# Reading a nanobody interface with an LprI-domain protein, swap by swap

The target is a lysozyme inhibitor LprI N-terminal domain-containing protein from an unclassified Lysobacter: MLLPILLAAATCGLPPDSNLDSVIAFGNSTSYPLGMKTCKQLFPEHSDAYDAALKEWKAANVDKVKAGRGIIAEEGRRTGVDTIGMIRDNQIWLDERLRAAPKEQQTNSCNQLLKEIRGDGDGDPASGSNG

The starting binder is a 117-residue nanobody (VHH): QVQLVESGGGLVQAGDSLRLSCAASGRFSDINSMGWFRQAPGKERERVASIYKIGGITDYADSVKGRFTISRDNAKRTLYLQMNTLKPEDTAVYYCAASIVPWSDYWGQGTQVTVSS

Structure prediction before any mutation:
């Protein structure tokens, strides 16, 4: 898998009855730990905040993560697409780019990730405007 | 679960600039990646630029690096493509795309960009 937006001949949609919130929670359960590990390495002065946020998120999302994994695995079996592997590979690719990014981008990314994990302004990355 | 509508295309001369917009609705905050693709007549659709929710990381096709800038305004739920120093080879239909999971994409209808010499 190269990129998540690239159309592939074997690309499949979500099941009609899937719980998308659970699928998203599973995706986050792969990305948040990897992202926080990287952010602790880049900004060790914030490690306690990162660890606390991740611990709290995991505790609150156990059931959704379990359900999401099942939905994603069943979609993979139904379609023959390695859905679990695609999520893992995508997160690794993004982590490599975060590690290689300029310091200002790393700072913004880690601040944004912490906000997302805490639920502070859900869905609102660091404020940006075209003005 | 996500709808995308492109705008801002048109007819311009080589060297001109254009800004494409992609208005997104639905589950915008759940979108993990967005991008611009383009398709010229008789050619395969190709990725132009992408932006990722985690890290705000951007990636560009070699042919547009230094000329095009992708950005995402979450307050306006809008994706932009600033296209500078346009060339006739940039002529294509430009599509906005978004993904919540890596195996499924949402697409806009496309907007035509035509660059005359």
């Amino acid at each position: 898998m190269l990129l998540p937006i690239l159309l592939a001949a074997a690309t499949c949609g979500l099941p009609p009855d899937s719980n998308l919130d659970s699928v998203i929670a599973f995706g986050n359960s792969t990305s948040y730990p990897l992202g926080m590990k990287t952010c602790k390495q880049l900004f060790p002065e914030h490690s306690d905040a990162y660890d606390a946020a991740l611990k709290e998120w995991k505790a609150a999302n156990v059931d959704k993560v379990k359900a999401g994994r099942g939905i994603i695995a069943e979609e993979g079996r139904r379609t023959g697409v390695d859905t679990i592997g695609m999520i893992r590979d995508n997160q690794i690719w993004l982590d490599e780019r975060l590690r290689a990014a300029p310091k200002e981008q790393q700072t913004n990314s880690c601040n944004q990730l912490l906000k997302e994990i805490r639920g502070d302004g859900d869905g609102d990355p660091a404020s940006g405007s075209n003005g | 679960q996500v709808q995308l509508v492109e705008s801002g295309g048109g007819l311009v001369q080589a060297g001109d600039s254009l800004r494409l917009s992609c208005a997104a609705s639905g589950r915008f905050s759940d979108i993990n990646s967005m991008g611009w693709f383009r398709q010229a007549p008789g050619k395969e659709r190709e990725r132009v630029a992408s932006i990722y929710k985690i890290g705000g990381i951007t990636d560009y096709a070699d042919s547009v690096k230094g000329r095009f800038t992708i950005s995402r305004d979450n307050a306006k739920r809008t994706l932009y493509l600033q296209m500078n120093t346009l060339k006739p080879e940039d002529t294509a239909v430009y599509y906005c795309a978004a993904s919540i999971v890596p195996w499924s994409d949402y697409w806009g209808q496309g907007t035509q960009v035509t660059v005359s010499s």

The site combines the target's N-terminal loop with several helices. At the start, the binder's CDR1 lies against target L20, D21 and I24, while CDR2 covers target W93, L94, R97 and L98. CDR3 reaches a largely nonpolar surface that includes target L14, I72, M86 and I87. Numbering is sequential along each chain, with no antibody scheme applied.

All structures here, and the effect of every swap, come from computational prediction rather than measurement. Each mutant is built on and compared with the reference, meaning the best design so far. Swaps are always in the binder.

## 1. K53L + A97V

With K53L + A97V, the modelled interaction gets much weaker. In the reference, binder K53 hydrogen-bonds through its backbone to target Q112, and binder A97 has no stable contact. The mutant cannot be placed reliably on the target, so there are no new contacts to interpret, and neither swap can be singled out.

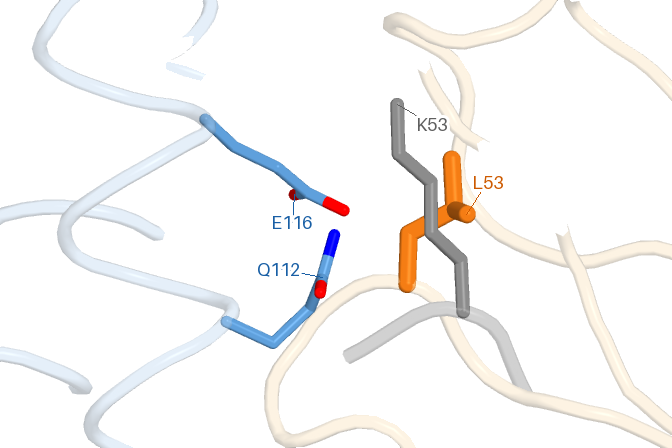
K53L near target Q112 and E116, with the old side chain gray, the new one orange and target residues blue. Only one of the repeated predictions is pictured each time, with dashes for its possible hydrogen bonds; the text goes by what most predictions agree on, which may be fewer bonds.

## 2. G56F + A97L

G56F + A97L is expected to reduce affinity. Binder G56 has no lasting contact, whereas F56 reaches target Q112, P125 and A126 in a shifted pose. Position 97 stays off the target either way. Losing a flexible glycine or crowding the base of CDR3 might outweigh the added packing.

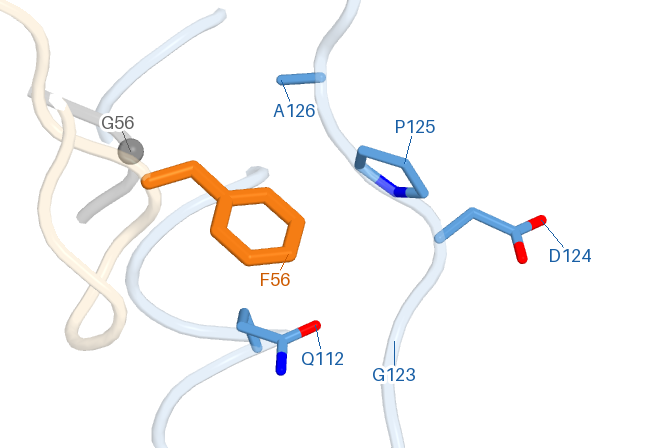
G56F with target Q112 and the G123 to A126 stretch.

## 3. G35L + V101P

The modelled interaction weakens sharply with G35L + V101P. Binder V101 normally rests against target L14, while G35 makes no consistent contact. No dependable pose emerges for the mutant. Proline could distort CDR3, or leucine could crowd the space beside it, but the pair cannot distinguish these.

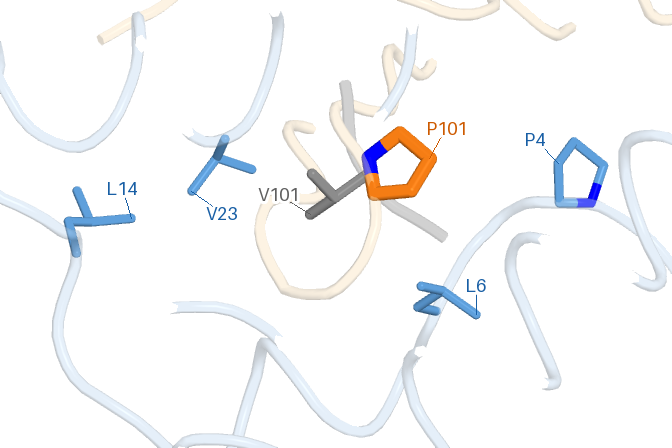
V101P with target P4, L6, L14 and V23.

## 4. R27Y

R27Y makes the modelled interaction weaker. Binder R27 touches target L20 and forms a salt bridge with D21. As the pose moves, tyrosine keeps L20 and hydrogen-bonds to target D17. A neutral hydrogen bond seems a poor trade for a positive charge beside these acidic residues.

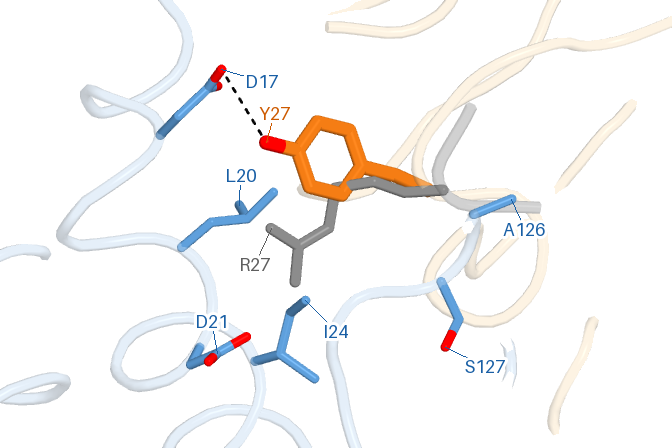
R27Y with nearby target residues including D17, L20, D21 and I24.

## 5. G35I + D59W

Expect reduced affinity from G35I + D59W. Binder D59 lies against target W93 and R97, forming a salt bridge with the arginine. Tryptophan keeps only W93, and the binder repositions. Position 35 has no stable contact before or after. The lost charge pair is a plausible cause, though G35I may contribute.

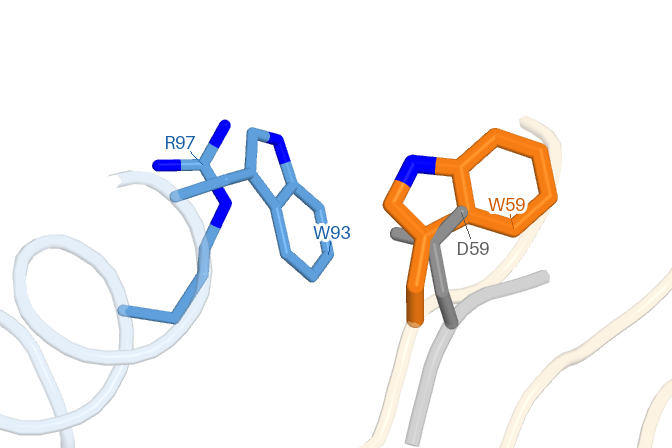
D59W beside target W93 and R97.

## 6. S99M

S99M weakens the modelled interaction. Binder S99 has no regular target contact, and methionine only grazes target N90 while the pose changes. The longer side chain may disturb CDR3 while gaining almost nothing.

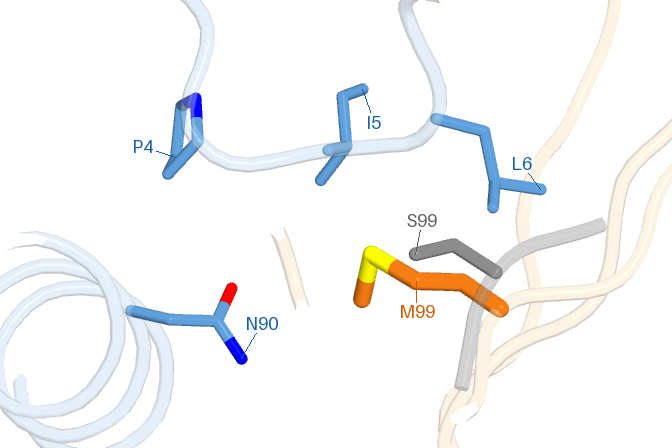
S99M with target P4, I5, L6 and N90.

## 7. D59H

On its own, D59H is expected to reduce affinity. Histidine loses both the packing against target W93 and R97 and the salt bridge. Binder K53 picks up target E116 in the altered pose, but that does not compensate. Together with mutant 5, this suggests that target R97 needs an acidic partner.

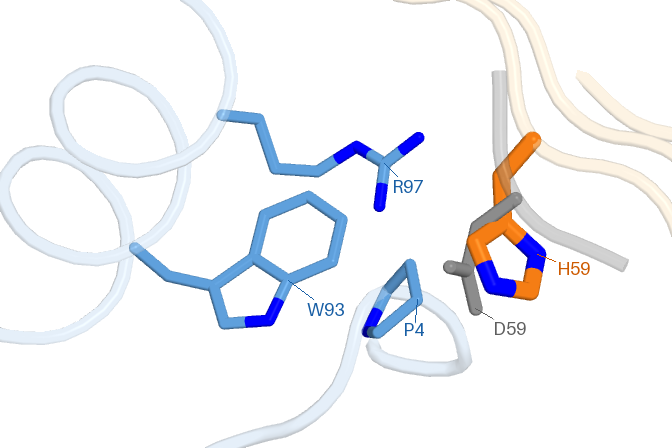
D59H with target P4, W93 and R97.

## 8. Y52W + G55R

The modelled interaction gets weaker with Y52W + G55R. Binder W52 keeps tyrosine's contacts with target W93 and L94 and adds P4. Binder R55 retains glycine's backbone hydrogen bond to target S109, touches L94 and hydrogen-bonds to the S31 backbone. These gains do not explain the loss, although partly burying a charge could be costly.

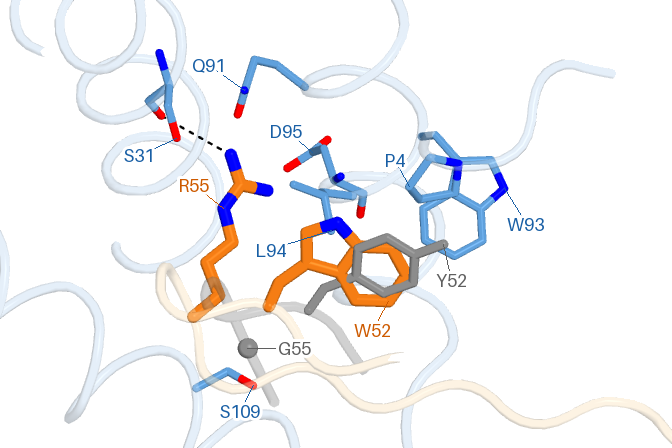
Y52W + G55R with target residues including P4, S31, W93, L94 and S109.

## 9. S99P

A large drop in affinity is expected for S99P. Binder S99 holds no stable contact, yet replacing it leaves no trustworthy pose. Since methionine also does worse here, this small residue probably supports the shape of CDR3, which proline's restricted backbone could upset more severely.

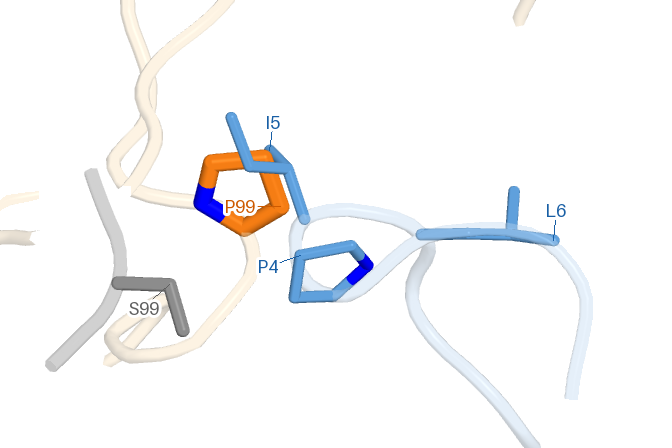
S99P laid onto the reference pose, near target P4, I5 and L6.

## 10. P102L

P102L gives a weaker modelled interaction. Binder P102 sits against target P4, M86 and I87, and leucine keeps only the last two. The shifted pose brings binder S29, I54 and V101 against target D124, L113 and V23, respectively. Even so, proline does better, perhaps because its ring both fits the surface and stiffens the loop.

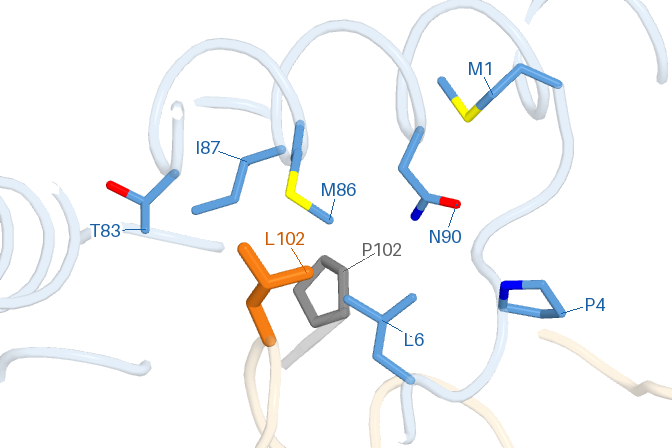
P102L with target residues including P4, M86, I87 and N90.

## 11. D30Y

D30Y is expected to enhance affinity, and it becomes the reference. Binder D30 touches target I24 but sits close to the like-charged D21. Tyrosine instead hydrogen-bonds to D21 and lies against L20, plausibly turning repulsion into attraction while covering a nonpolar side chain.

The pose adjusts, and binder N74 gains a hydrogen bond to the target D122 backbone. Binder R27 loses L20 and its D21 salt bridge, and I100 loses I24, so that salt bridge appears dispensable once Y30 is present.

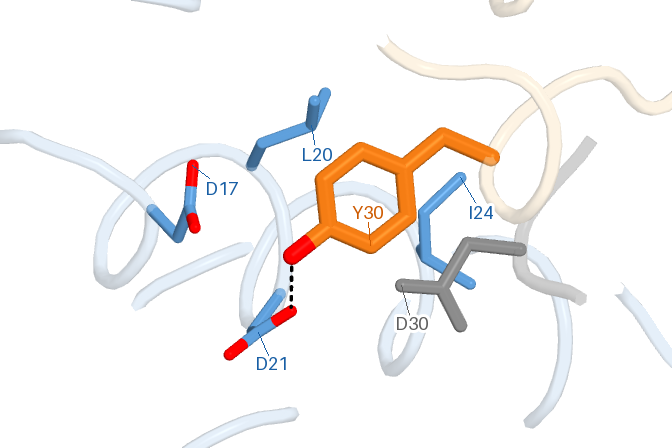
D30Y with target D17, L20, D21 and I24.

## 12. Y52L

Y52L leaves the modelled interaction far weaker. Leucine still touches target W93 and L94, but the binder shifts and its N74 loses the bond to target D122. New contacts with target I24, L113 and L14 do not make up the difference. A flat aromatic ring may seat against W93 in a way a branched side chain cannot.

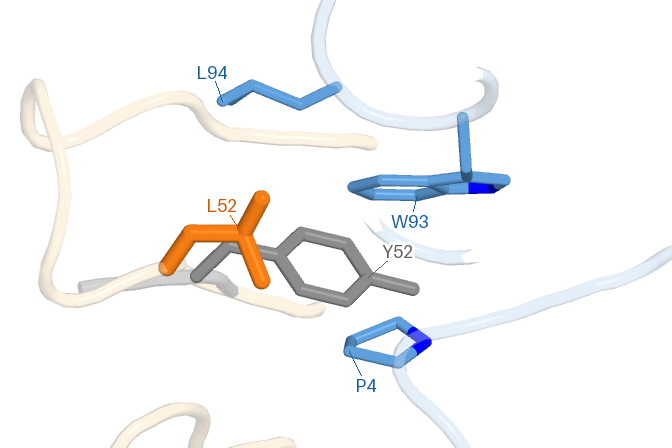
Y52L with target P4, W93 and L94.

## 13. Y30S

Y30S is expected to reduce affinity greatly. Serine touches target I24 but gives up tyrosine's L20 packing and D21 hydrogen bond. In the rearranged pose, binder R27 regains its salt bridge and N74 loses its hydrogen bond. Serine is also neutral, so tyrosine's advantage probably involves its ring and reach, beyond simply removing a charge.

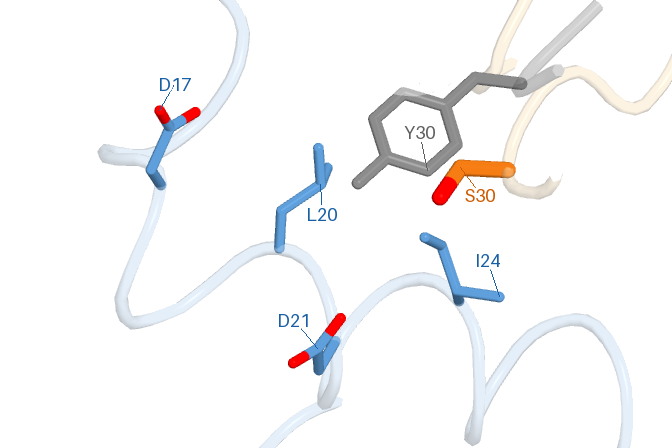
Y30S with target D17, L20, D21 and I24.

## 14. Y52F

With Y52F, the modelled interaction is essentially unchanged, and the reference keeps Y52. Phenylalanine contacts target W93 and L94 just as tyrosine does. Set beside the leucine result, this suggests that the ring matters and the hydroxyl adds little.

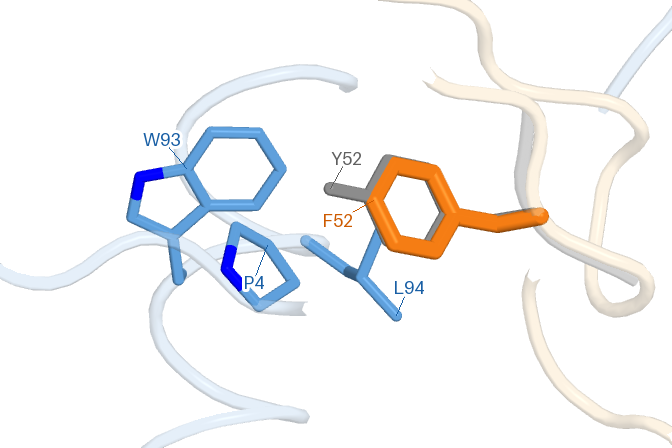
Y52F with target P4, W93 and L94.

## 15. I100V

The modelled interaction gets weaker with I100V. Binder I100 rests on target L20, which the shorter valine only brushes. The pose shifts, bringing binder Y30 to target I24 and D105 to L7, while N74 loses its bond. One carbon less seems enough to loosen this hydrophobic contact.

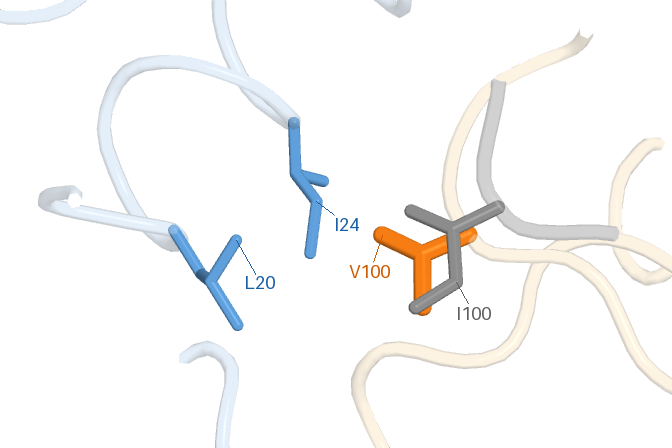
I100V beside target L20 and I24.

## 16. I100K

I100K is expected to cut affinity substantially. Lysine keeps target L20 and reaches L14. As the binder moves, its Y30 meets target I24 and its S104 hydrogen-bonds to the C12 backbone, but the N74 bond again disappears. The likely problem is a charge placed among leucines with no acidic partner.

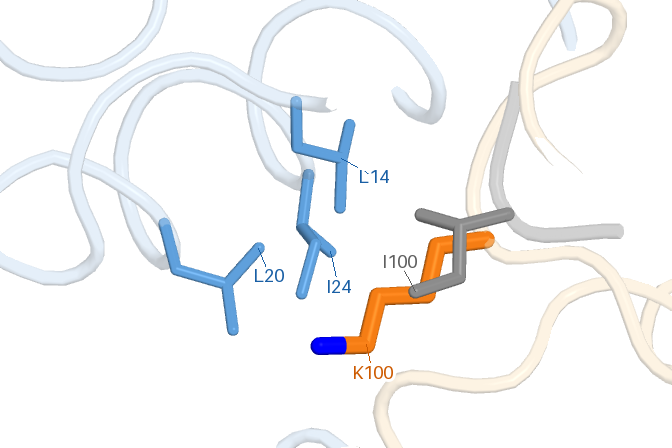
I100K with target L14, L20 and I24.

## 17. G55M + W103F

G55M + W103F makes the modelled interaction stronger, and both swaps are kept. Binder M55 preserves the backbone hydrogen bond to target S109 and adds packing against L98, S109 and L113. Binder F103 retains tryptophan's contacts with target I72, T83, M86 and I87 and adds C12, G13 and L14.

Elsewhere, binder Q1 and R27 gain target L20, I54 gains L113, and N74 loses its bond, which is evidently not essential. Methionine may fill a nonpolar gap and the smaller ring may fit more snugly, but neither swap is tested alone.

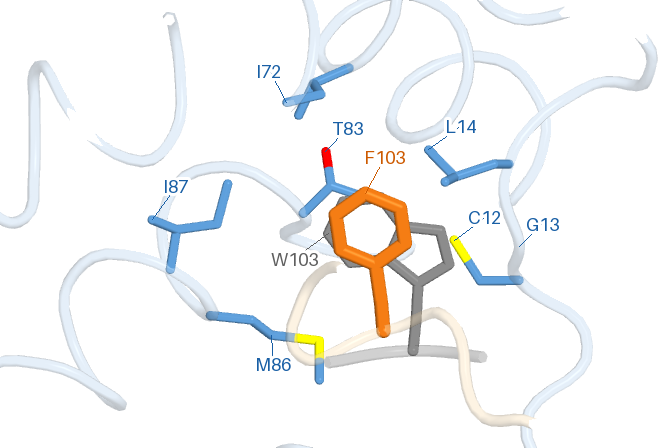
W103F with target C12, G13, L14, I72, T83, M86 and I87.

## The final design and what the target wants

The best design overall is D30Y + G55M + W103F, with a confidently modelled interface and a predicted interaction far stronger than the start's: QVQLVESGGGLVQAGDSLRLSCAASGRFSYINSMGWFRQAPGKERERVASIYKIMGITDYADSVKGRFTISRDNAKRTLYLQMNTLKPEDTAVYYCAASIVPFSDYWGQGTQVTVSS

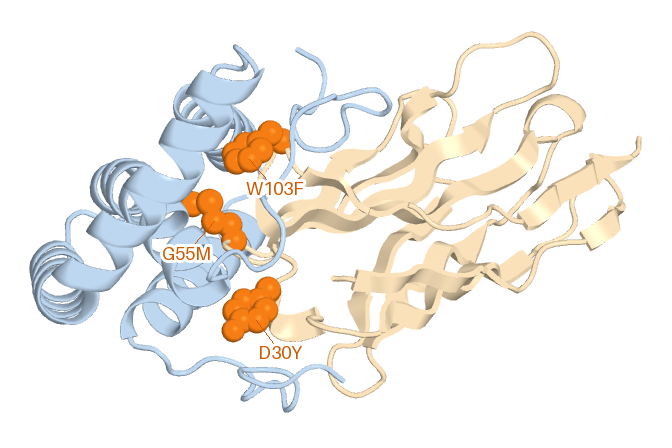
The whole final complex, with the target pale blue, the binder pale orange and side chains that differ from the start as orange spheres.

The predictions favor close nonpolar packing with a few well-placed polar partners. At target L20, D21 and I24, they favor tyrosine at binder position 30, offering both a ring and a hydrogen bond, with isoleucine at 100. Along the helix carrying target W93, L94 and R97, they favor tyrosine or phenylalanine at binder 52 and aspartate at 59.

In CDR3, the preferred arrangement is serine at 99 and proline at 102, followed by an aromatic residue lying between the target's N-terminal loop and its I72, M86 and I87. Binder F103 there and M55 against target L98 and L113 are favored as a pair.

The predictions argue against an acid or a small serine at binder 30, leucine at 52 or 102, and losing the acid at 59. They also disfavor methionine or proline at 99 and a shorter or charged side chain at 100. Extra contacts alone are a poor guide, since several mutants gain them and are still predicted to bind more weakly.